# Recognition of a DUF1905 domain-containing protein by a minibinder

The covered surface of the target, a bacterial DUF1905 domain-containing protein, consisted mainly of strands and loops, with aromatic side chains lying among polar and charged ones. An 85-residue minibinder rested its own strands against it. All structures, and all judgments of whether a mutation helped or hurt binding, came from computation rather than measurement.

Target sequence: MRYNLRGKVWIYPGEAAWRFVNVSKQAARDIKENFGDSRRGFGSIPVTVKVGKTIWNTSIFPDSRSGTYLLPLKKEVRVEEGILAGKQLRYALTIRT

Starting binder sequence: QTLEVSLDNDRFVLEVVDLDDDDYFAYVREKRGGKDYGFSLPIKKTQGINRRTISALSKFLRLLRRGKDPSRGIYSYEEVLSPLQ

Folding the sequences together gives this model.
């Protein structure tokens, strides 16, 4: 199952300035319904991510505040694709089962 | 990568990925129940996760479950290790 998404990149405050984007509420509900572990509740989901020409494997993680998932943005990918905090990021998620 | 950790009667799952050269990103959750009361934290790789860290995580997760400090998604390592009120 593939999701084509957009989201604003944000910085977690701190020395390392980690960067994330949230999955849309609609996509998050669909992902949780179709791929979530009901006994674990709102658990992490393994994904393959594509941004521009870069493809990598990671997971999306529950964010209880928003009721969605966080996608962590690896530094290597941010440098390669010019990903900047405060900007909209277009990306594709493919759920790995 | 997923790591399951048990401490006494508490059972945790740590779901860990590389964030970059210096950091993990970890999701910490209680294994039981139908509702997820977990949280995420970036961890410097030099800090690691040990028995003291796991004990602090257990206490912090219980605090979040009571709604005294509702989950906000991501916490720093210091926020988890700070003395609780």
């Amino acid at each position: 199952m593939r999701y084509n998404l957009r989201g604003k990149v944000w910085i977690y405050p701190g020395e390392a300035a980690w960067r994330f984007v949230n999955v849309s509420k609609q996509a998050a509900r669909d992902i949780k319904e179709n791929f979530g572990d009901s006994r674990r509740g709102f658990g992490s989901i393994p994904v393959t991510v594509k941004v521009g020409k870069t493809i990598w494997n990671t997971s999306i993680f529950p964010d209880s505040r928003s009721g969605t998932y966080l996608l962590p943005l690896k530094k290597e990918v941010r440098v390669e694709e010019g990903i900047l905090a405060g900007k909209q990021l277009r990306y594709a998620l493919t759920i790995r089962t | 990568q997923t790591l399951e950790v048990s401490l006494d009667n508490d059972r945790f799952v740590l779901e860990v990925v590389d964030l970059d050269d210096d950091d993990y990103f970890a999701y910490v959750r209680e294994k039981r129940g139908g509702k997820d009361y977990g949280f995420s934290l970036p961890i410097k790789k030099t800090q690691g996760i040990n028995r003291r860290t796991i004990s602090a995580l257990s206490k912090f997760l219980r605090l979040l479950r009571r709604g005294k400090d509702p989950s906000r998604g991501i916490y720093s390592y210091e926020e988890v290790l700070s003395p609780l009120q």

Each design was made by mutating the binder that was the best design so far, and was compared with it.

1. The first design combined D23Q and R72W. Binder D23, in the third strand, had grazed target A16 and W18, and loop residue R72 had grazed target R65. Introducing the pair preserved the predicted affinity, and the starting design stayed. Q23 rested against target A16, while W72 met target G43 and P62 and hydrogen-bonded through its backbone to S64, to no evident advantage.

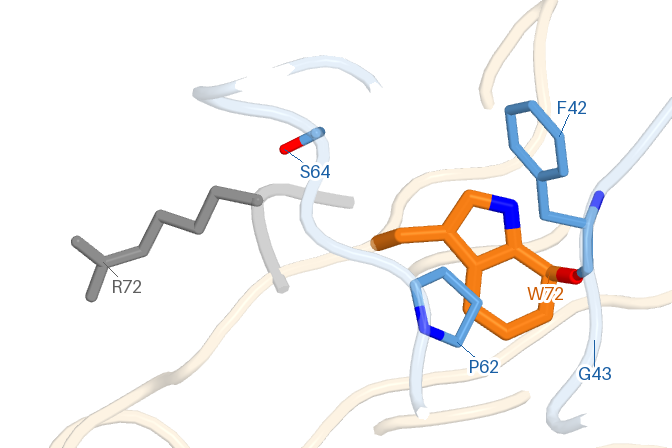
R72W near target F42, G43, P62 and S64, with the old binder laid onto the new pose (old side chain gray, new orange, target residues blue). The close-ups each come from a single predicted structure, whose polar contacts are dashed; a bond that most other predictions lack is treated as absent in the text.

2. Y37R and R72K altered two binder loop residues, of which only R72 reached the target, lightly, at R65. According to the structural model, binding increased, and both mutations were carried forward. R37 made no lasting contact, but the K72 backbone hydrogen-bonded to target R65. That bond may have helped, although neither mutation was tested alone.

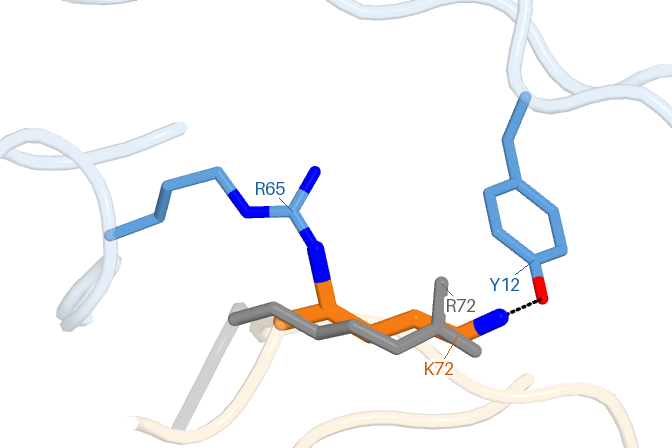
R72K beside target Y12 and R65.

3. L19F, D20A and F25Q changed the second and third strands. Binder L19 had lain against target W18 and P72, D20 had brushed target K75, and F25 had covered target F20, F61, L70 and P72. The predicted strength of binding shrank sharply, and the design was dropped. No reliable bound arrangement emerged. A polar glutamine probably suited the hydrophobic patch poorly, though the other mutations may have contributed.

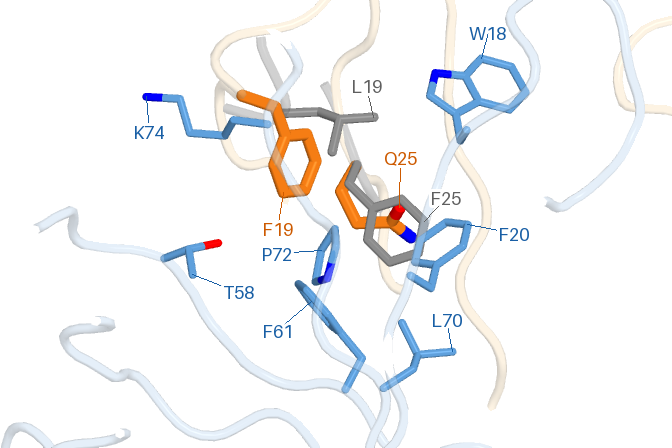
L19F and F25Q laid onto the earlier design's pose, with target W18, F20, F61, L70 and P72.

4. T2L, D23I and S71Y came next. Binder T2 had no regular partner, D23 had packed against and hydrogen-bonded to target W18, and S71 had skimmed target S64 and R65. The computed verdict was greatly reduced binding, and the mutations were discarded. The binder could not be placed with confidence. Isoleucine's inability to form a side-chain hydrogen bond was one possible cause, and tyrosine's bulk another.

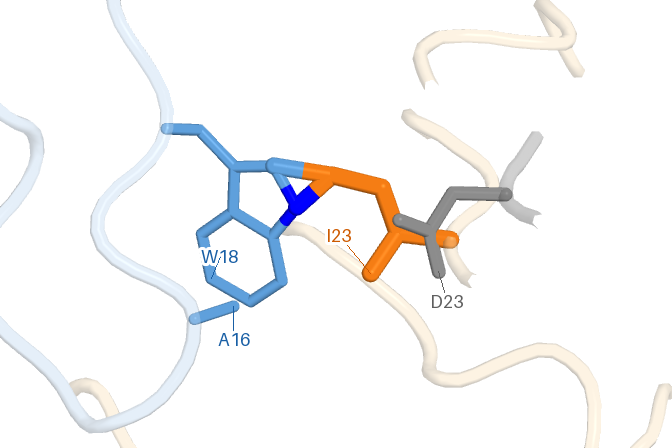
D23I beside target A16 and W18.

5. This design carried E15D, R29H and Y75H. Binder strand residues E15 and R29 had hydrogen-bonded to target S44 and the G41 backbone, respectively. R29 also touched target F42, and Y75 grazed target Y12. The variant was expected to bind less tightly and was set aside. D15 still bonded to target S44, while H29 touched target F42 and bonded to the G43 backbone, so the contacts did not readily explain the decline.

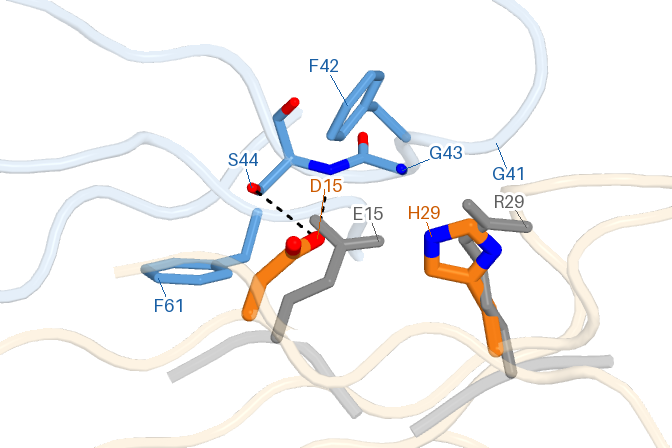
E15D and R29H with target G41, F42, G43, S44 and F61.

6. P42I and P83A replaced two binder prolines. P42, in the fourth strand, had rested on target W18, whereas helical P83 had no stable contact. The predicted outcome was no real change in binding, and neither was kept. I42 still met target W18, suggesting that either nonpolar side chain could serve, and binder D36 settled against target S64.

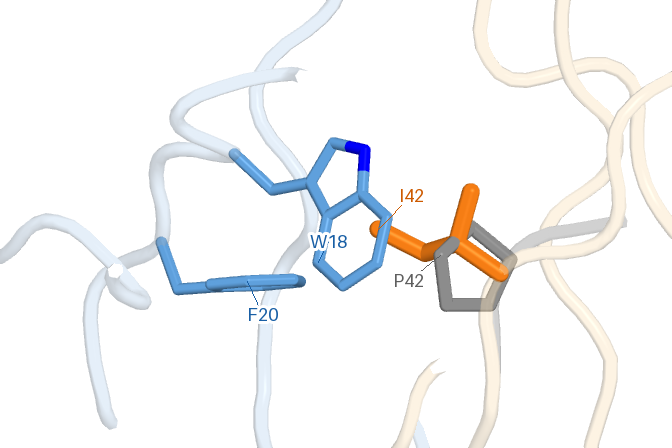
P42I beside target W18 and F20.

7. R29Y and K72S followed. Binder R29 had engaged target G41 and F42, and the K72 backbone had bonded to target R65. Introducing both maintained the modelled affinity without displacing the best design so far. Y29 lost steady contact, but binder K35 came against target G41, F42 and G43, perhaps compensating. S72 bonded to target S64 through its backbone, an interaction that needs no particular side chain.

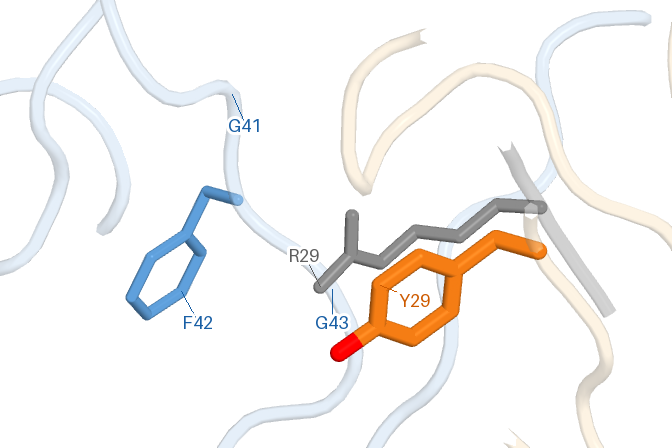
R29Y near target G41, F42 and G43.

8. E15F, D36L and E79T replaced three binder acids. E15 had hydrogen-bonded to target S44, D36 had brushed target P62 and S64, and E79 had just reached target Y12. In the structural model, binding decreased steeply, and the design was dropped. No trustworthy pose was found. Phenylalanine could not reproduce glutamate's hydrogen bond, a plausible but unisolated cause.

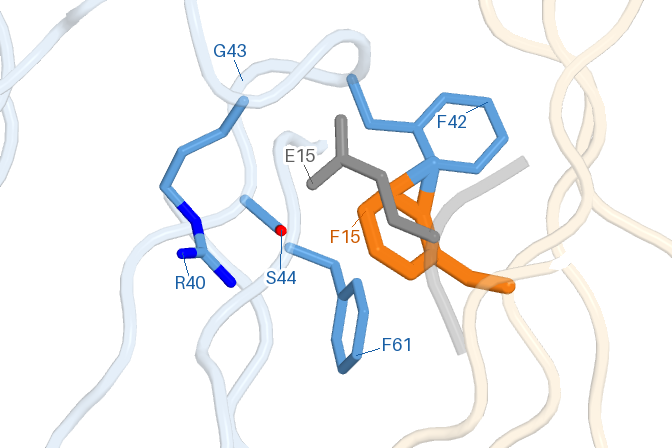
E15F with target R40, F42, G43, S44 and F61.

9. E15M, D20Y and K44E all fell in binder strands. E15 had bonded to target S44, while D20 and K44 had lightly touched target K75 and the target's own E15, respectively. Predicted binding strength fell greatly, and nothing was retained. The binder's placement was uncertain. Loss of the serine bond, crowding by tyrosine or repulsion between glutamates could each have mattered.

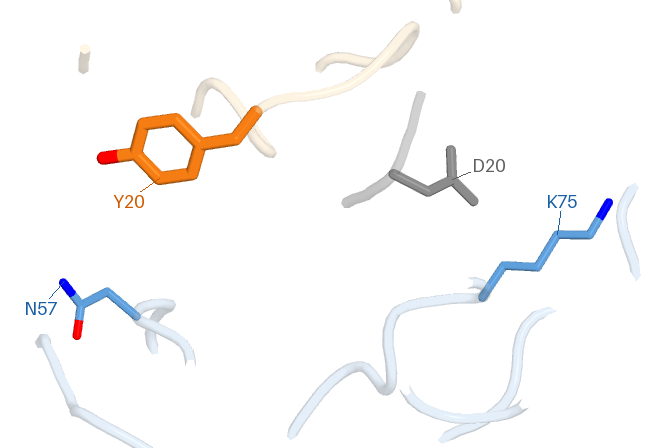
D20Y laid onto the earlier design's pose, near target N57 and K75.

10. K44P and E79H changed binder residues in marginal contact with target E15 and Y12, respectively. The modelled verdict was reduced binding, and the pair was discarded. Neither new residue held a contact, and binder I74 lost its packing against target Y12. Proline, which lacks a backbone amide hydrogen, may have disturbed the fourth strand.

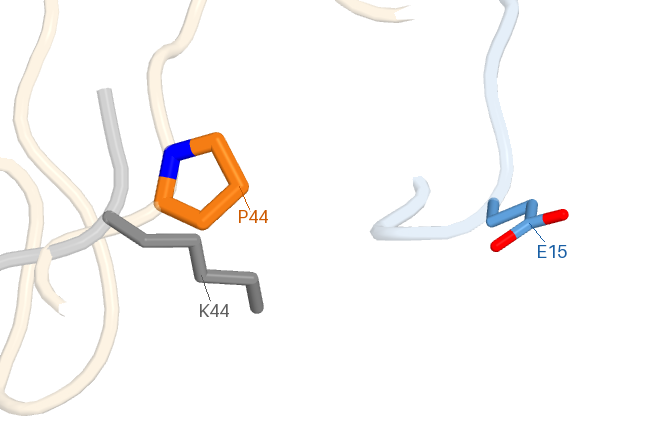
K44P beside target E15.

11. E15A, K44Q and E78L were tried together. Binder E15 had bonded to target S44, while binder K44 and E78 lay near target E15, the latter pairing like charges. The variant was predicted to bind far less tightly and was not kept. It gave no dependable pose. Any relief of repulsion was apparently outweighed, possibly by removal of the carboxylate facing target S44.

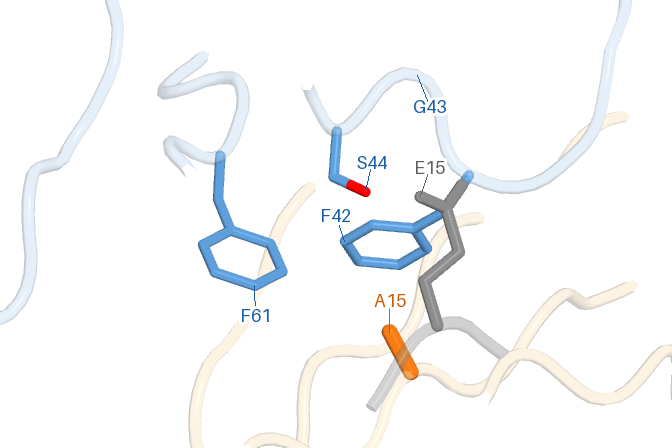
E15A with target F42, G43, S44 and F61.

12. S40N changed the fourth strand, and P70L and G73S a loop. Binder S40 had grazed target F61, G73 had skimmed target D63 and S64, and P70 had no steady partner. The computed outcome was a gain in binding, and all three were carried forward. N40 hydrogen-bonded to the backbone of target P62, S73 bonded to target D63 and the R65 backbone, and L70 brushed target S64. The added polar bonds were the likeliest explanation.

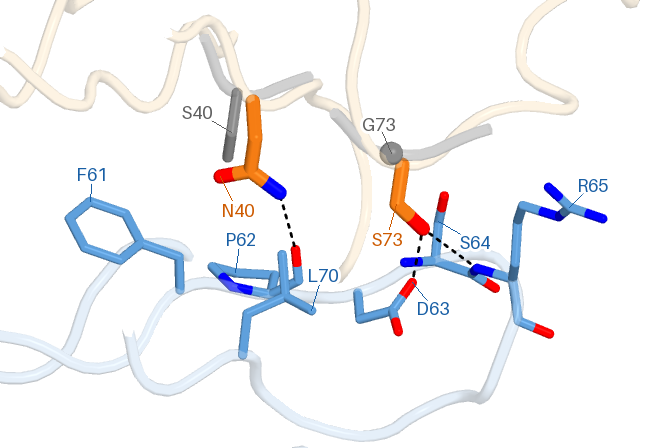
G73S and S40N with target F61, P62, D63, S64 and R65.

13. D23H, Y27I and P42I all lay in strands. Binder D23 had bonded to target W18, on which P42 also rested, and Y27 had covered target G43, F61 and P62. Introducing the three raised predicted affinity greatly, and they were adopted. H23 packed against target W18, I27 against F42, F61 and P62, and I42 against Y12 and W18. Binder V17 gained target T58 and S59, while L19 traded target P72 for a backbone-to-backbone bond with K75. The sheet seemed to fit the aromatic surface better, but P42I, earlier part of a neutral design, was probably insufficient alone.

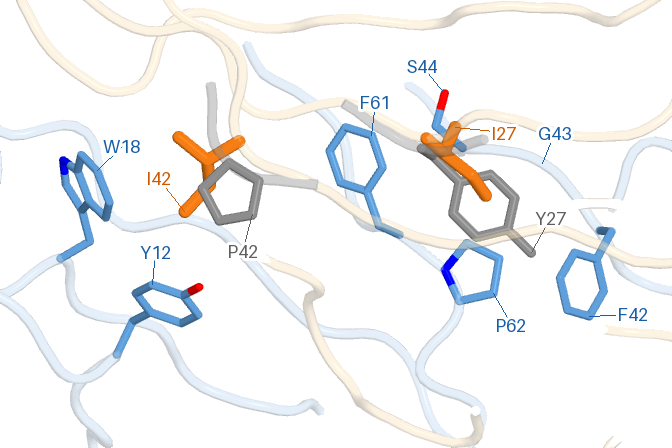
Y27I and P42I with target Y12, W18, F42, F61 and P62.

14. Y24V and G48L altered a strand residue and a loop residue of the binder, neither in lasting contact with the target. According to the model, binding was unaffected, and the best design so far stood. Binder I42 additionally reached target F20, but both new residues stayed off the interface, which presumably explained the tolerance.

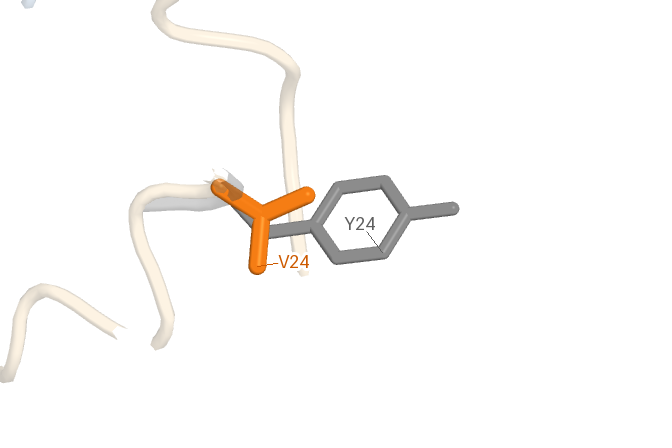
Y24V, with no target residue close enough to be drawn.

15. I74V was paired with S82E. Binder loop residue I74 had nestled among target W10, Y12, F20 and L70, while helical S82 had no partner. Computed binding weakened, and the design was dropped. V74 kept only target Y12 and F20, and the pose shifted. Binder I27 and R29 gained contacts, but V17 lost target T58 and S59, and L19 its bond to target K75. The shorter valine may have seated the binder less securely.

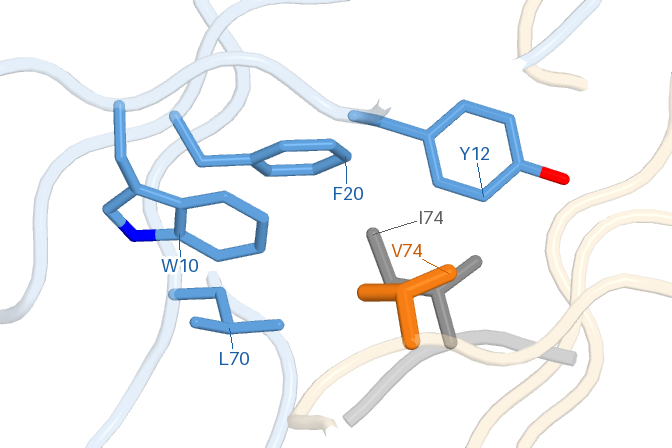
I74V among target W10, Y12, F20 and L70.

16. H23N and D36R accompanied I74V. Binder H23 had lain against target W18, D36 against target F42, and I74 in the same hydrophobic cluster. The predicted verdict was essentially unchanged binding, and nothing was adopted. N23 only grazed target W18, R36 retained F42, and binder I42 lost target Y12. V74 again lacked target W10 and L70, so any cost was small or offset here, for reasons the contacts did not reveal.

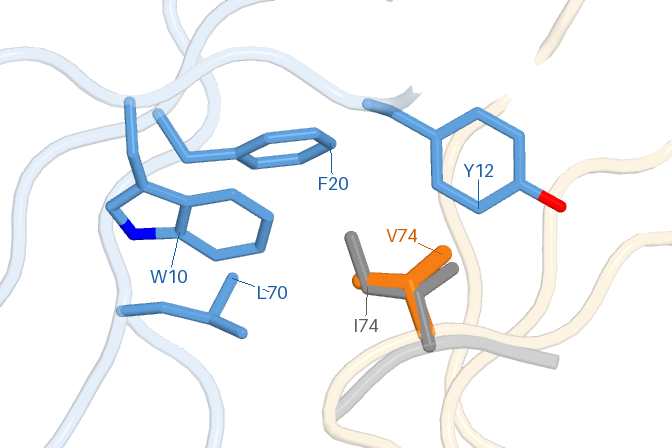
I74V with target W10, Y12, F20 and L70.

17. L3Y was combined with I74V. Binder L3, in the first strand, had no regular contact, whereas I74 had touched target W10, Y12, F20 and L70. The variant was expected to bind less tightly than the best design so far and was discarded. Y3 found no partner, and V74 held only target Y12 and F20. Binder K44 formed a salt bridge with target E15, and binder L70 met target S64 and R65. However, binder V17 and L19 lost the same contacts as in design 15, suggesting that valine was costly when the second strand also loosened.

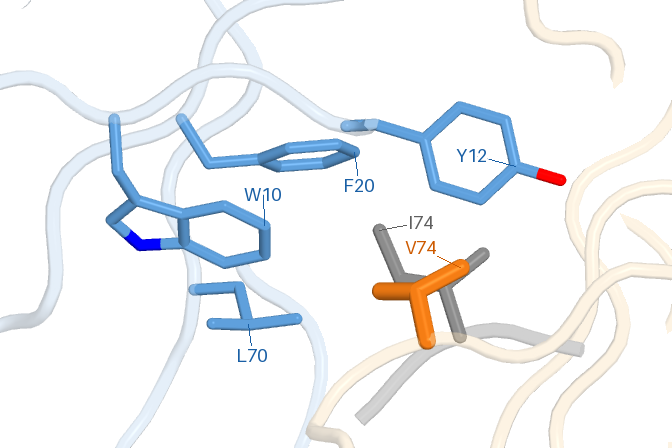
I74V beside target W10, Y12, F20 and L70.

Design 13 was the best overall, with a confidently modelled interface and far better predicted binding than the start. It carried D23H, Y27I, Y37R, S40N, P42I, P70L, R72K and G73S.

Final binder sequence: QTLEVSLDNDRFVLEVVDLDDDHYFAIVREKRGGKDRGFNLIIKKTQGINRRTISALSKFLRLLRRGKDLSKSIYSYEEVLSPLQ

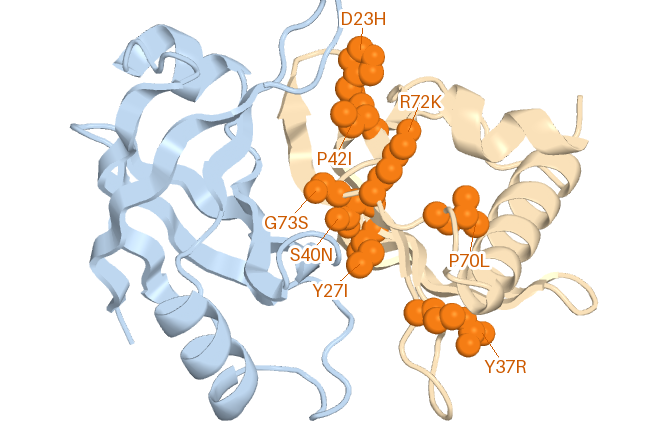
The whole final complex, with the target pale blue, the binder pale orange and side chains that differ from the start as orange spheres.

The predictions favored a hydrophobic binder face matched to the target's aromatic residues. Binder V17, F25 and I27 gathered around target F61, binder L19, H23 and I42 around target W18, and binder I74 spanned target W10, Y12, F20 and L70. Around this core they favored hydrogen-bonding side chains: binder E15 for target S44, D20 for target W18, N40 for the backbone of target P62, and S73 for target D63. Binder position 72 tolerated varied side chains.

The predictions argued against nonpolar replacements for binder E15, all of which accompanied large losses, and even aspartate appeared in a poorer design. They also gave reason to avoid replacing binder D20 or K44, putting glutamine at 25 or isoleucine at 23 and, less consistently, shortening I74. Because every design carried several mutations, these preferences remained inferences from combinations.